Researcher: The target is a heme-binding protein from Actinomycetes, possibly just one domain of it, and the binder is a 70-residue minibinder.

Target sequence: MSQLTLEHAQKLSAAACDKAREIGVAMTVAIVDAGGHLVSLTRMDGAPFVVTEIAIGKAYTAASFGMPTSDVAERFADRVQFTTAIQVATQGRFMLSKGGLPIVADGRTIGGIAASGGTGEQDVTVVQAALT

Starting binder sequence: DDKLTKEEVELLMQALINLWENVKESGFVDPEEVKKLLKKIVKVIREYVSEEEKELFEKYEKELMELMNQ

The two are predicted to dock like this:
Amino acid sequence: MSQLTLEHAQKLSAAACDKAREIGVAMTVAIVDAGGHLVSLTRMDGAPFVVTEIAIGKAYTAASFGMPTSDVAERFADRVQFTTAIQVATQGRFMLSKGGLPIVADGRTIGGIAASGGTGEQDVTVVQAALT
Amino acid sequence: DDKLTKEEVELLMQALINLWENVKESGFVDPEEVKKLLKKIVKVIREYVSEEEKELFEKYEKELMELMNQ
């Protein structure tokens, strides 16, 4: 089976960081494998340390659902009590906010990538660029 | 009212099943912490399942529990 390698994760992280520099925002980029295990965590100089756990949670969520975290967030937008409960109960492993995308190979989700540090749209832009 | 629709129950429960399948295939690390997390998530989901969707939810819950006990 295809699995996310460290070499692949390092290339994606570098591409995300390059895009973040281009748009002028310091970010943290997290990459997890299909089982949700952290493979790579890169905090750009100047990125707020508080977004580290957010980036990890977004990557975990995208890998778990096999879909962008923006789509998960939009799906449950009117479920505030539920989404609050699930985020608290998981201590942020389910993080229903923009900026996480699944990493897909051969039609299968092999991991997740996320960025945090900008607006939700900036976070999406950065990880989308890495996957394109 | 925050009760989950049929489609929302399916999305959530399928995501949990997929996560477990991938943890199992990873072949490393103690999976017991993931089981604990999934059970917590199932408990939260159950609180938001309507009477209409109870049978659907219970089918998925049974499937997940069987997979985790293999």

What is the site like?

Modeller: It is largely helical. The target presents the aromatic residues Tyr60, Phe65, Phe76, Phe82 and Phe94, along with Arg75, Arg79, Arg108 and a loop running from Ala34 to His37. The binder meets it with two helices and adjoining loops. Every structure and outcome here is computed, and none is measured.

Researcher: What happens with the binder edits threonine 5 to valine, phenylalanine 28 to methionine and tyrosine 48 to arginine?

Modeller: Predicted binding is essentially unchanged, so the parent sequence, the best so far, stays. Loop residue 5 still only grazes the target's Arg79, and Met28, also in a loop, rests on His37 as the phenylalanine does. In helix 2, Arg48 keeps the tyrosine's contact with the target's Phe82 but gives up Gln81.

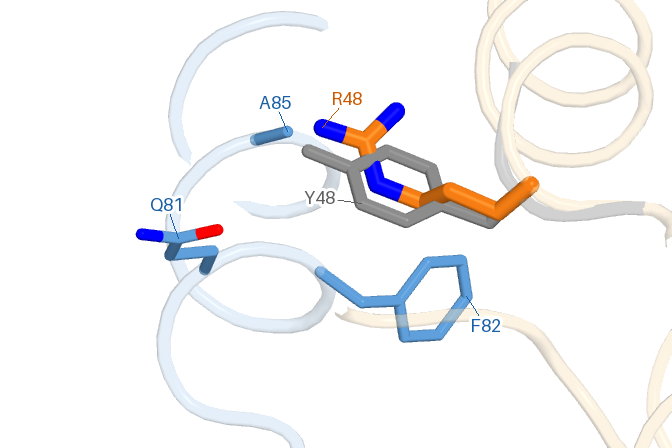
Tyrosine 48 to arginine, with the old side chain gray, the new one orange and the target's Gln81, Phe82 and Ala85 blue. Here and below, any dashes link polar atoms that lie close in one sampled model; some don't hold up in repeat predictions, and the text doesn't count them.

Researcher: And phenylalanine 28 to isoleucine with tyrosine 48 to arginine?

Modeller: The modelled interface deteriorates, and no reliable pose emerges. Arg48 is tolerated in the previous variant, so suspicion falls on a branched isoleucine beside the target's His37, although that edit is not tested alone.

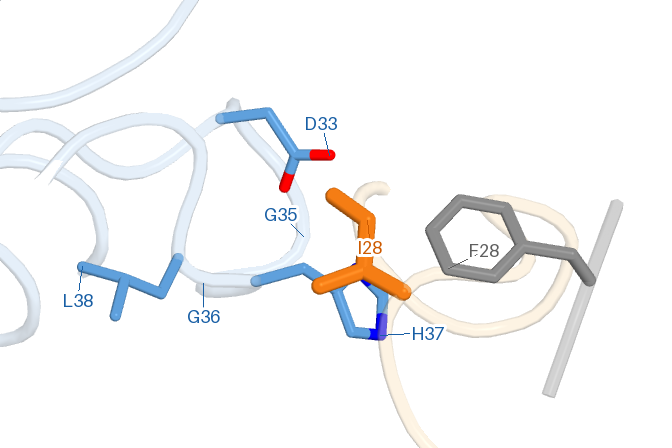
Phenylalanine 28 to isoleucine, overlaid on the parent's pose near the target's Gly35, Gly36 and His37.

Researcher: What about leucine 4 to histidine, valine 23 to methionine and lysine 40 to methionine?

Modeller: Predicted binding is reduced, with the binder's placement uncertain. In the parent sequence, loop residue Leu4 lies on the target's Phe82, Val23 in helix 1 meets Gly35, and Lys40 in helix 2 brushes Ala89. A polar histidine may suit Phe82 poorly, but any of these edits could be responsible.

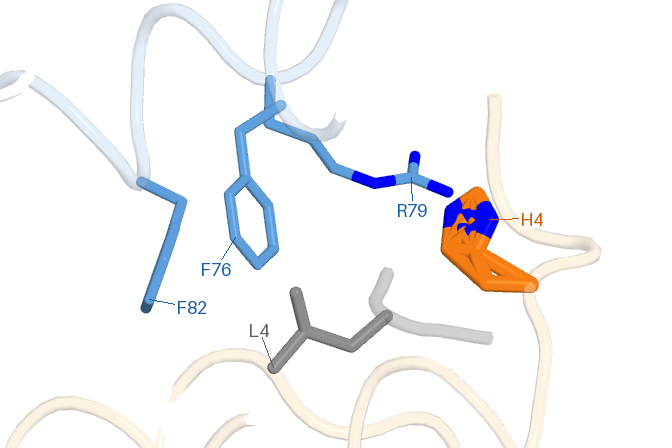
Leucine 4 to histidine, overlaid on the parent's pose beside the target's Phe76, Arg79 and Phe82.

Researcher: Lysine 3 to methionine, in the opening loop?

Modeller: That reduces predicted binding and leaves no dependable pose. Lys3 hydrogen-bonds to the target's Arg79 through its backbone, which methionine could also do, so the contacts do not explain the loss.

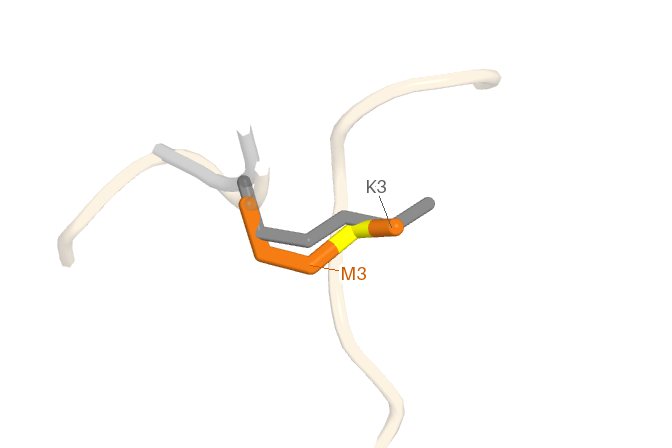
Lysine 3 to methionine, with no target residue near enough to draw.

Researcher: How does leucine 11 to phenylalanine fare in helix 1?

Modeller: The modelled interface deteriorates, and the variant cannot be placed with confidence. Leu11 nestles against the target's Phe65, Arg75 and Phe76. A rigid ring may be too bulky for that space, despite the aromatic neighbours.

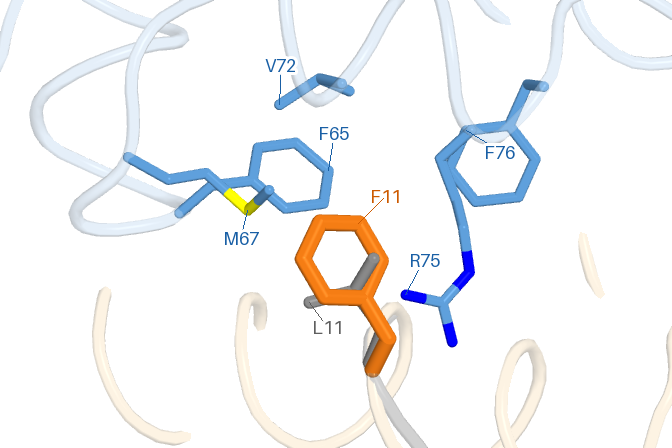
Leucine 11 to phenylalanine, overlaid on the parent's pose among the target's Phe65, Arg75 and Phe76.

Researcher: And isoleucine 45 to alanine in helix 2?

Modeller: Predicted binding is sharply reduced, with no trustworthy pose. Ile45 sits against the target's Phe82. Alanine probably removes hydrophobic bulk needed there, or needed to hold the binder's own helices together.

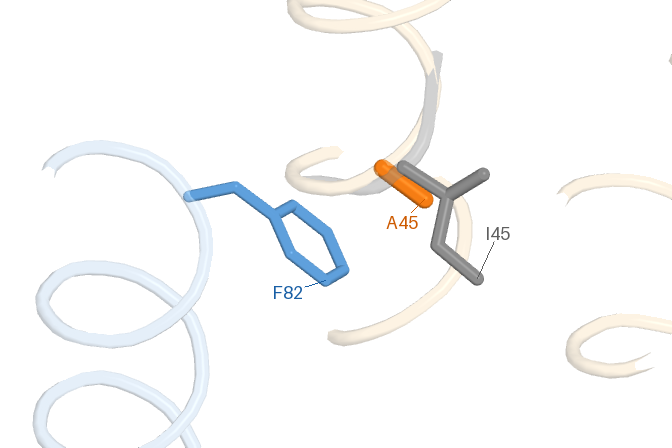
Isoleucine 45 to alanine, overlaid on the parent's pose next to the target's Phe82.

Researcher: Take three loop edits together: aspartate 2 to asparagine, leucine 4 to phenylalanine and phenylalanine 28 to tyrosine.

Modeller: The modelled interface deteriorates badly, and the pose becomes uncertain. The original residues touch the target's Gln81, Phe82 and His37, respectively. This variant removes a charge and enlarges two side chains, and those effects cannot be separated.

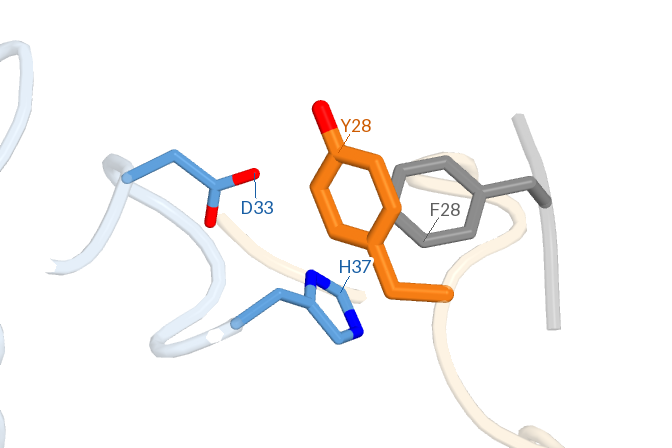
Phenylalanine 28 to tyrosine, overlaid on the parent's pose by the target's Asp33 and His37.

Researcher: What does phenylalanine 28 to threonine do alone?

Modeller: It leaves predicted binding about the same. Thr28 still leans on the target's His37 and adds a hydrogen bond to it. The ring appears dispensable, but the new bond brings no clear gain, and the edit is not kept.

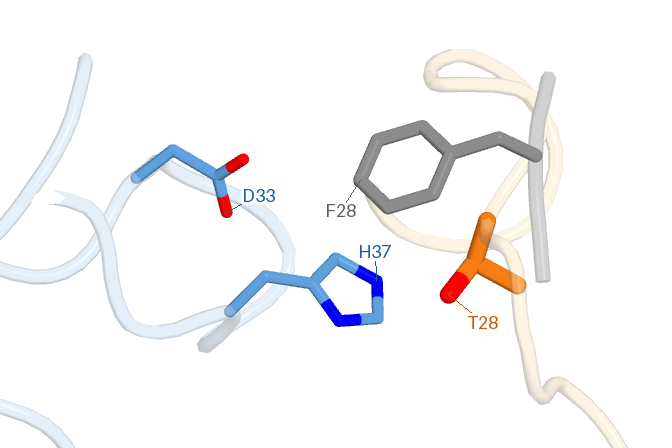
Phenylalanine 28 to threonine, with the target's Asp33 and His37.

Researcher: Leucine 12 to alanine, in helix 1?

Modeller: Predicted binding is roughly unchanged, and the parent sequence stands. Leu12 contacts the target's Phe65, Phe76 and Phe82, whereas alanine only skims Phe76. Other contacts shift: the binder's Leu4 gains Arg79 and Lys40 gains Ala89, while Leu16 loses Phe94, Leu37 loses Thr90 and Ile41 loses Ile86. The binder may resettle enough to compensate.

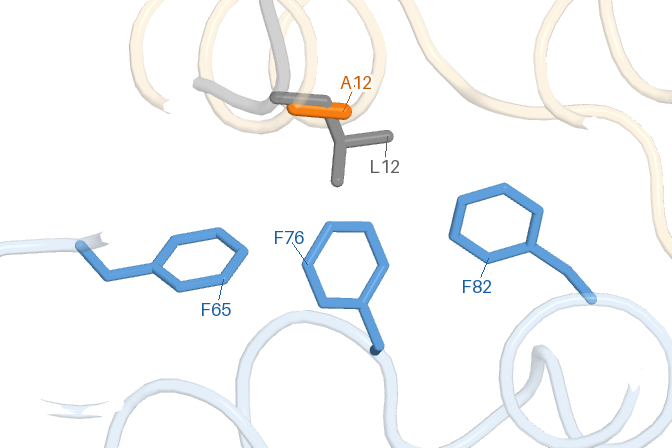
Leucine 12 to alanine, facing the target's Phe65, Phe76 and Phe82.

Researcher: And leucine 12 to threonine?

Modeller: Here the modelled interface deteriorates, and no convincing pose is found. Since alanine is tolerated, lost bulk is an unlikely explanation. More plausibly, a hydroxyl is unwelcome among the target's phenylalanines, or threonine's branching unsettles the helix.

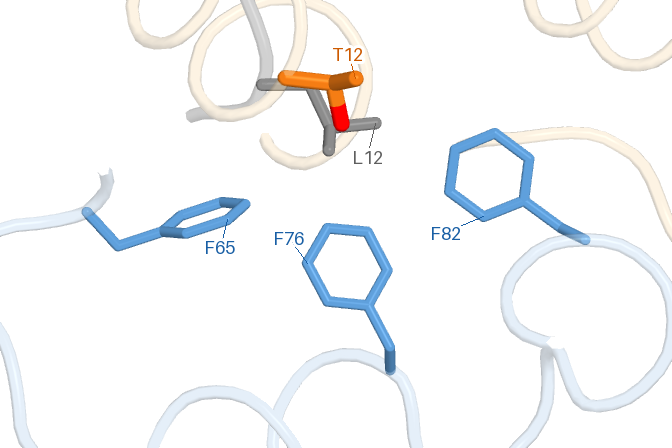
Leucine 12 to threonine, with the target's Phe65, Phe76 and Phe82.

Researcher: What comes of glutamate 8 to aspartate, leucine 19 to isoleucine and asparagine 22 to glycine, all in helix 1?

Modeller: Predicted binding is greatly improved, and this variant becomes the parent sequence. Glu8 forms a salt bridge with the target's Arg79, while the shorter Asp8 pairs with both Arg75 and Arg79 and stays against Phe76. Ile19 extends the leucine's contact with Tyr60 to Ser64 and Phe94. Gly22 gives up the asparagine's packing on the target's Ala34, only brushing it and Gly35.

Elsewhere, the binder's Asn18 gains a hydrogen bond to the backbone of Ser64, and Ser26 gains one to His37, while Val44 and Ile45 slip off Phe82. Better charge pairing and a closer fit are both plausible causes, but this variant cannot apportion the credit.

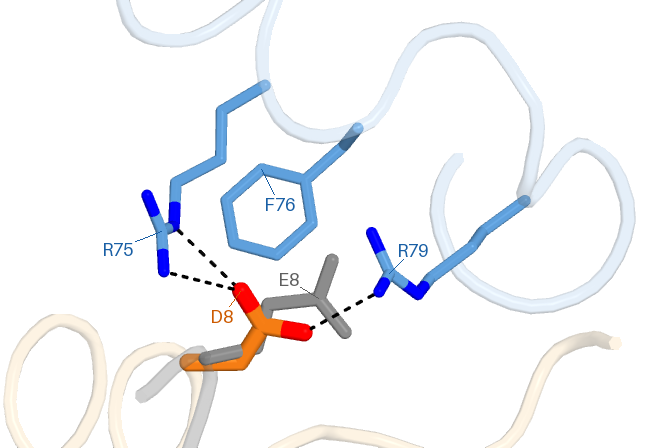
Glutamate 8 to aspartate, with the target's Arg75, Phe76 and Arg79.

Researcher: Isoleucine 41 to alanine, in helix 2?

Modeller: The modelled interface improves, so the edit is carried forward. Ile41 presses on the target's Ile86, Thr90 and Phe94, while alanine only lightly touches the first two. The binder's Lys40 lets go of Ala89, but Val44 and Ile45 regain Phe82. The smaller side chain probably lets the helix seat better.

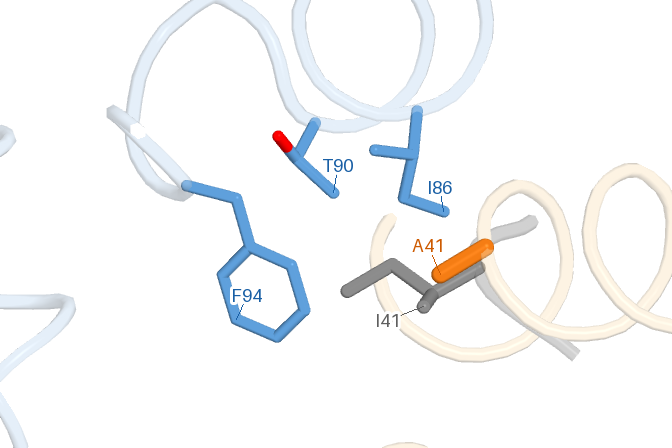
Isoleucine 41 to alanine, with the target's Ile86, Thr90 and Phe94.

Researcher: What if position 19 reverts, isoleucine 19 to leucine?

Modeller: Predicted binding is reduced, so isoleucine stays. Leucine keeps the target's Tyr60 and picks up Gly35, but loses Ser64 and Phe94. The two side chains are the same size, which suggests that shape matters here and that Ile19 contributes to the earlier gain.

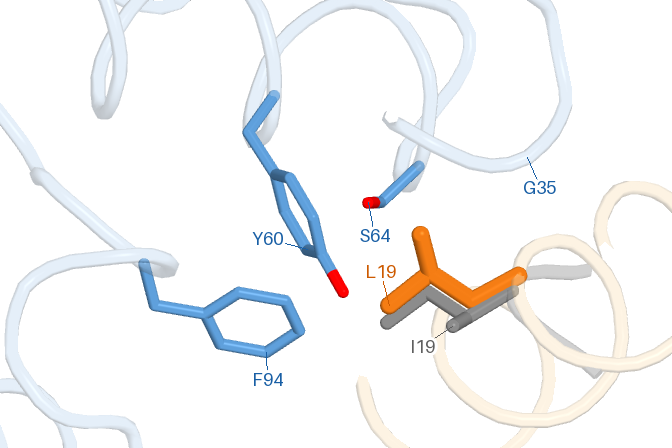
Isoleucine 19 to leucine, with the target's Gly35, Tyr60, Ser64 and Phe94.

Researcher: Aspartate 2 to isoleucine, in the opening loop?

Modeller: The modelled interface deteriorates, and the edit is dropped. Asp2 lies against the target's Gln81, whereas isoleucine merely grazes Asp78 and Arg79. The binder's Asp1 steps in with hydrogen bonds to the backbone of Val80 and Gln81, apparently without making up the loss. This polar edge seems to prefer aspartate at position 2.

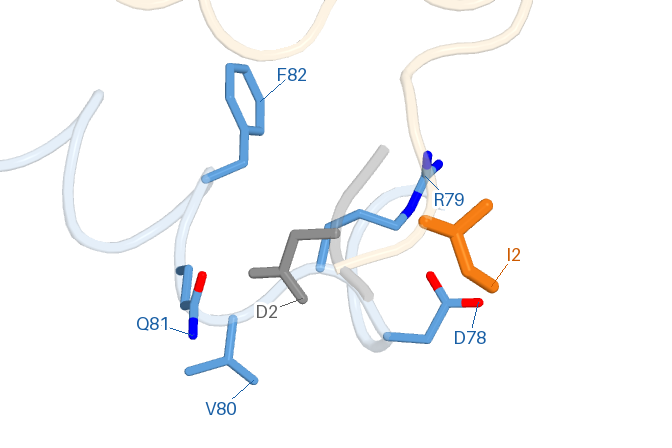
Aspartate 2 to isoleucine, with the target's Asp78, Arg79 and Gln81.

Researcher: How about threonine 5 to aspartate with tryptophan 20 to phenylalanine?

Modeller: Predicted binding is improved, and both edits enter the parent sequence. Thr5 scarcely reaches the target's Arg75 and Arg79, but Asp5 forms a salt bridge with Arg75. The binder's Glu7 now pairs with that arginine too, although Ile19 loses Phe94. Position 20, in helix 1, has no consistent target contact before or after. The added charge pairing is the likelier cause, though neither edit is isolated.

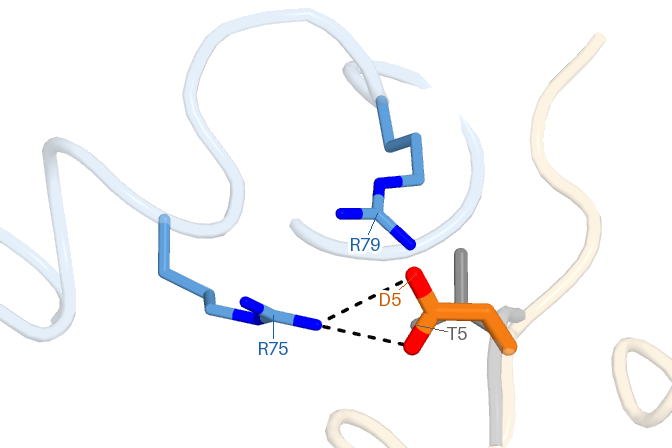
Threonine 5 to aspartate, with the target's Arg75 and Arg79.

Researcher: And glutamate 25 to alanine, phenylalanine 28 to alanine and tyrosine 48 to phenylalanine?

Modeller: Predicted binding is practically unchanged, so these edits are not adopted. Ala25, in helix 1, forfeits the salt bridge to the target's Arg108, and position 28 has no lasting contact either way. Phe48 covers Gln81 and Phe82 as tyrosine does, while the binder's Ile45 comes off Phe82. Neither that salt bridge nor the tyrosine hydroxyl looks essential.

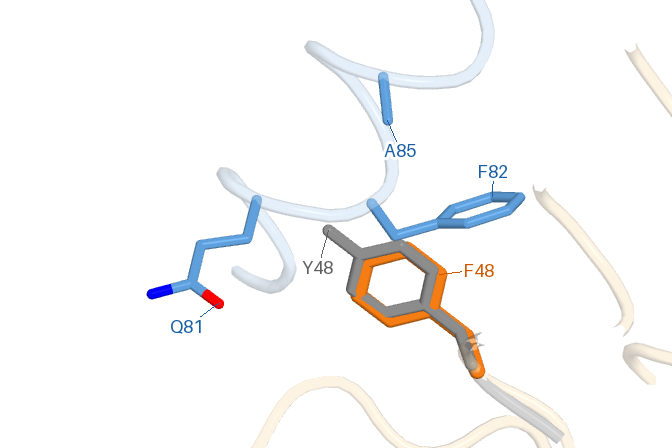
Tyrosine 48 to phenylalanine, with the target's Gln81, Phe82 and Ala85.

Researcher: Which design comes out best overall?

Modeller: It is the one carrying Asp5, Asp8, Ile19, Phe20, Gly22 and Ala41. Its modelled interface is confident, and predicted binding is greatly improved over the start.

Final binder sequence: DDKLDKEDVELLMQALINIFEGVKESGFVDPEEVKKLLKKAVKVIREYVSEEEKELFEKYEKELMELMNQ

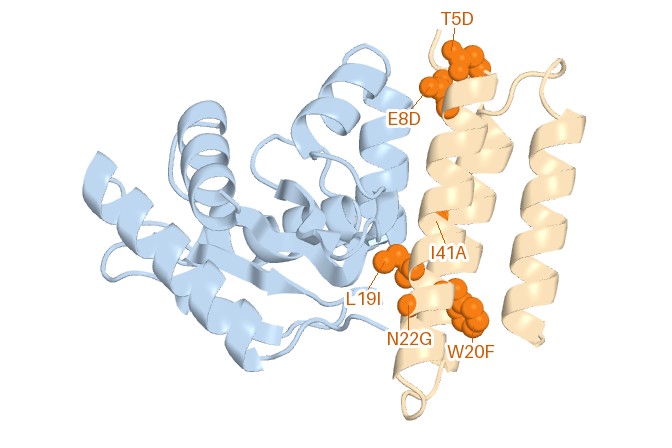
The final complex, with the target pale blue, the binder pale orange and the side chains that differ from the start as orange spheres.

Researcher: So what does this target want from a binder?

Modeller: The predictions favor acidic residues at binder positions 5, 7 and 8, facing the target's Arg75 and Arg79, and aspartate at position 2 beside Gln81. They favor nonpolar side chains against the target's aromatic surface: Leu4, Val44 and Ile45 on Phe82, with Tyr48 alongside, and Leu11 and Leu12 around Arg75, Phe65 and Phe76. Fit appears to matter more than bulk, with isoleucine preferred at 19 against Tyr60 and Ser64, and alanine at 41. Positions 25, 28 and 48 allow some latitude.

The single edits to avoid, by these predictions, are isoleucine at 2, methionine at 3, phenylalanine at 11, threonine at 12, leucine at 19 and, above all, alanine at 45.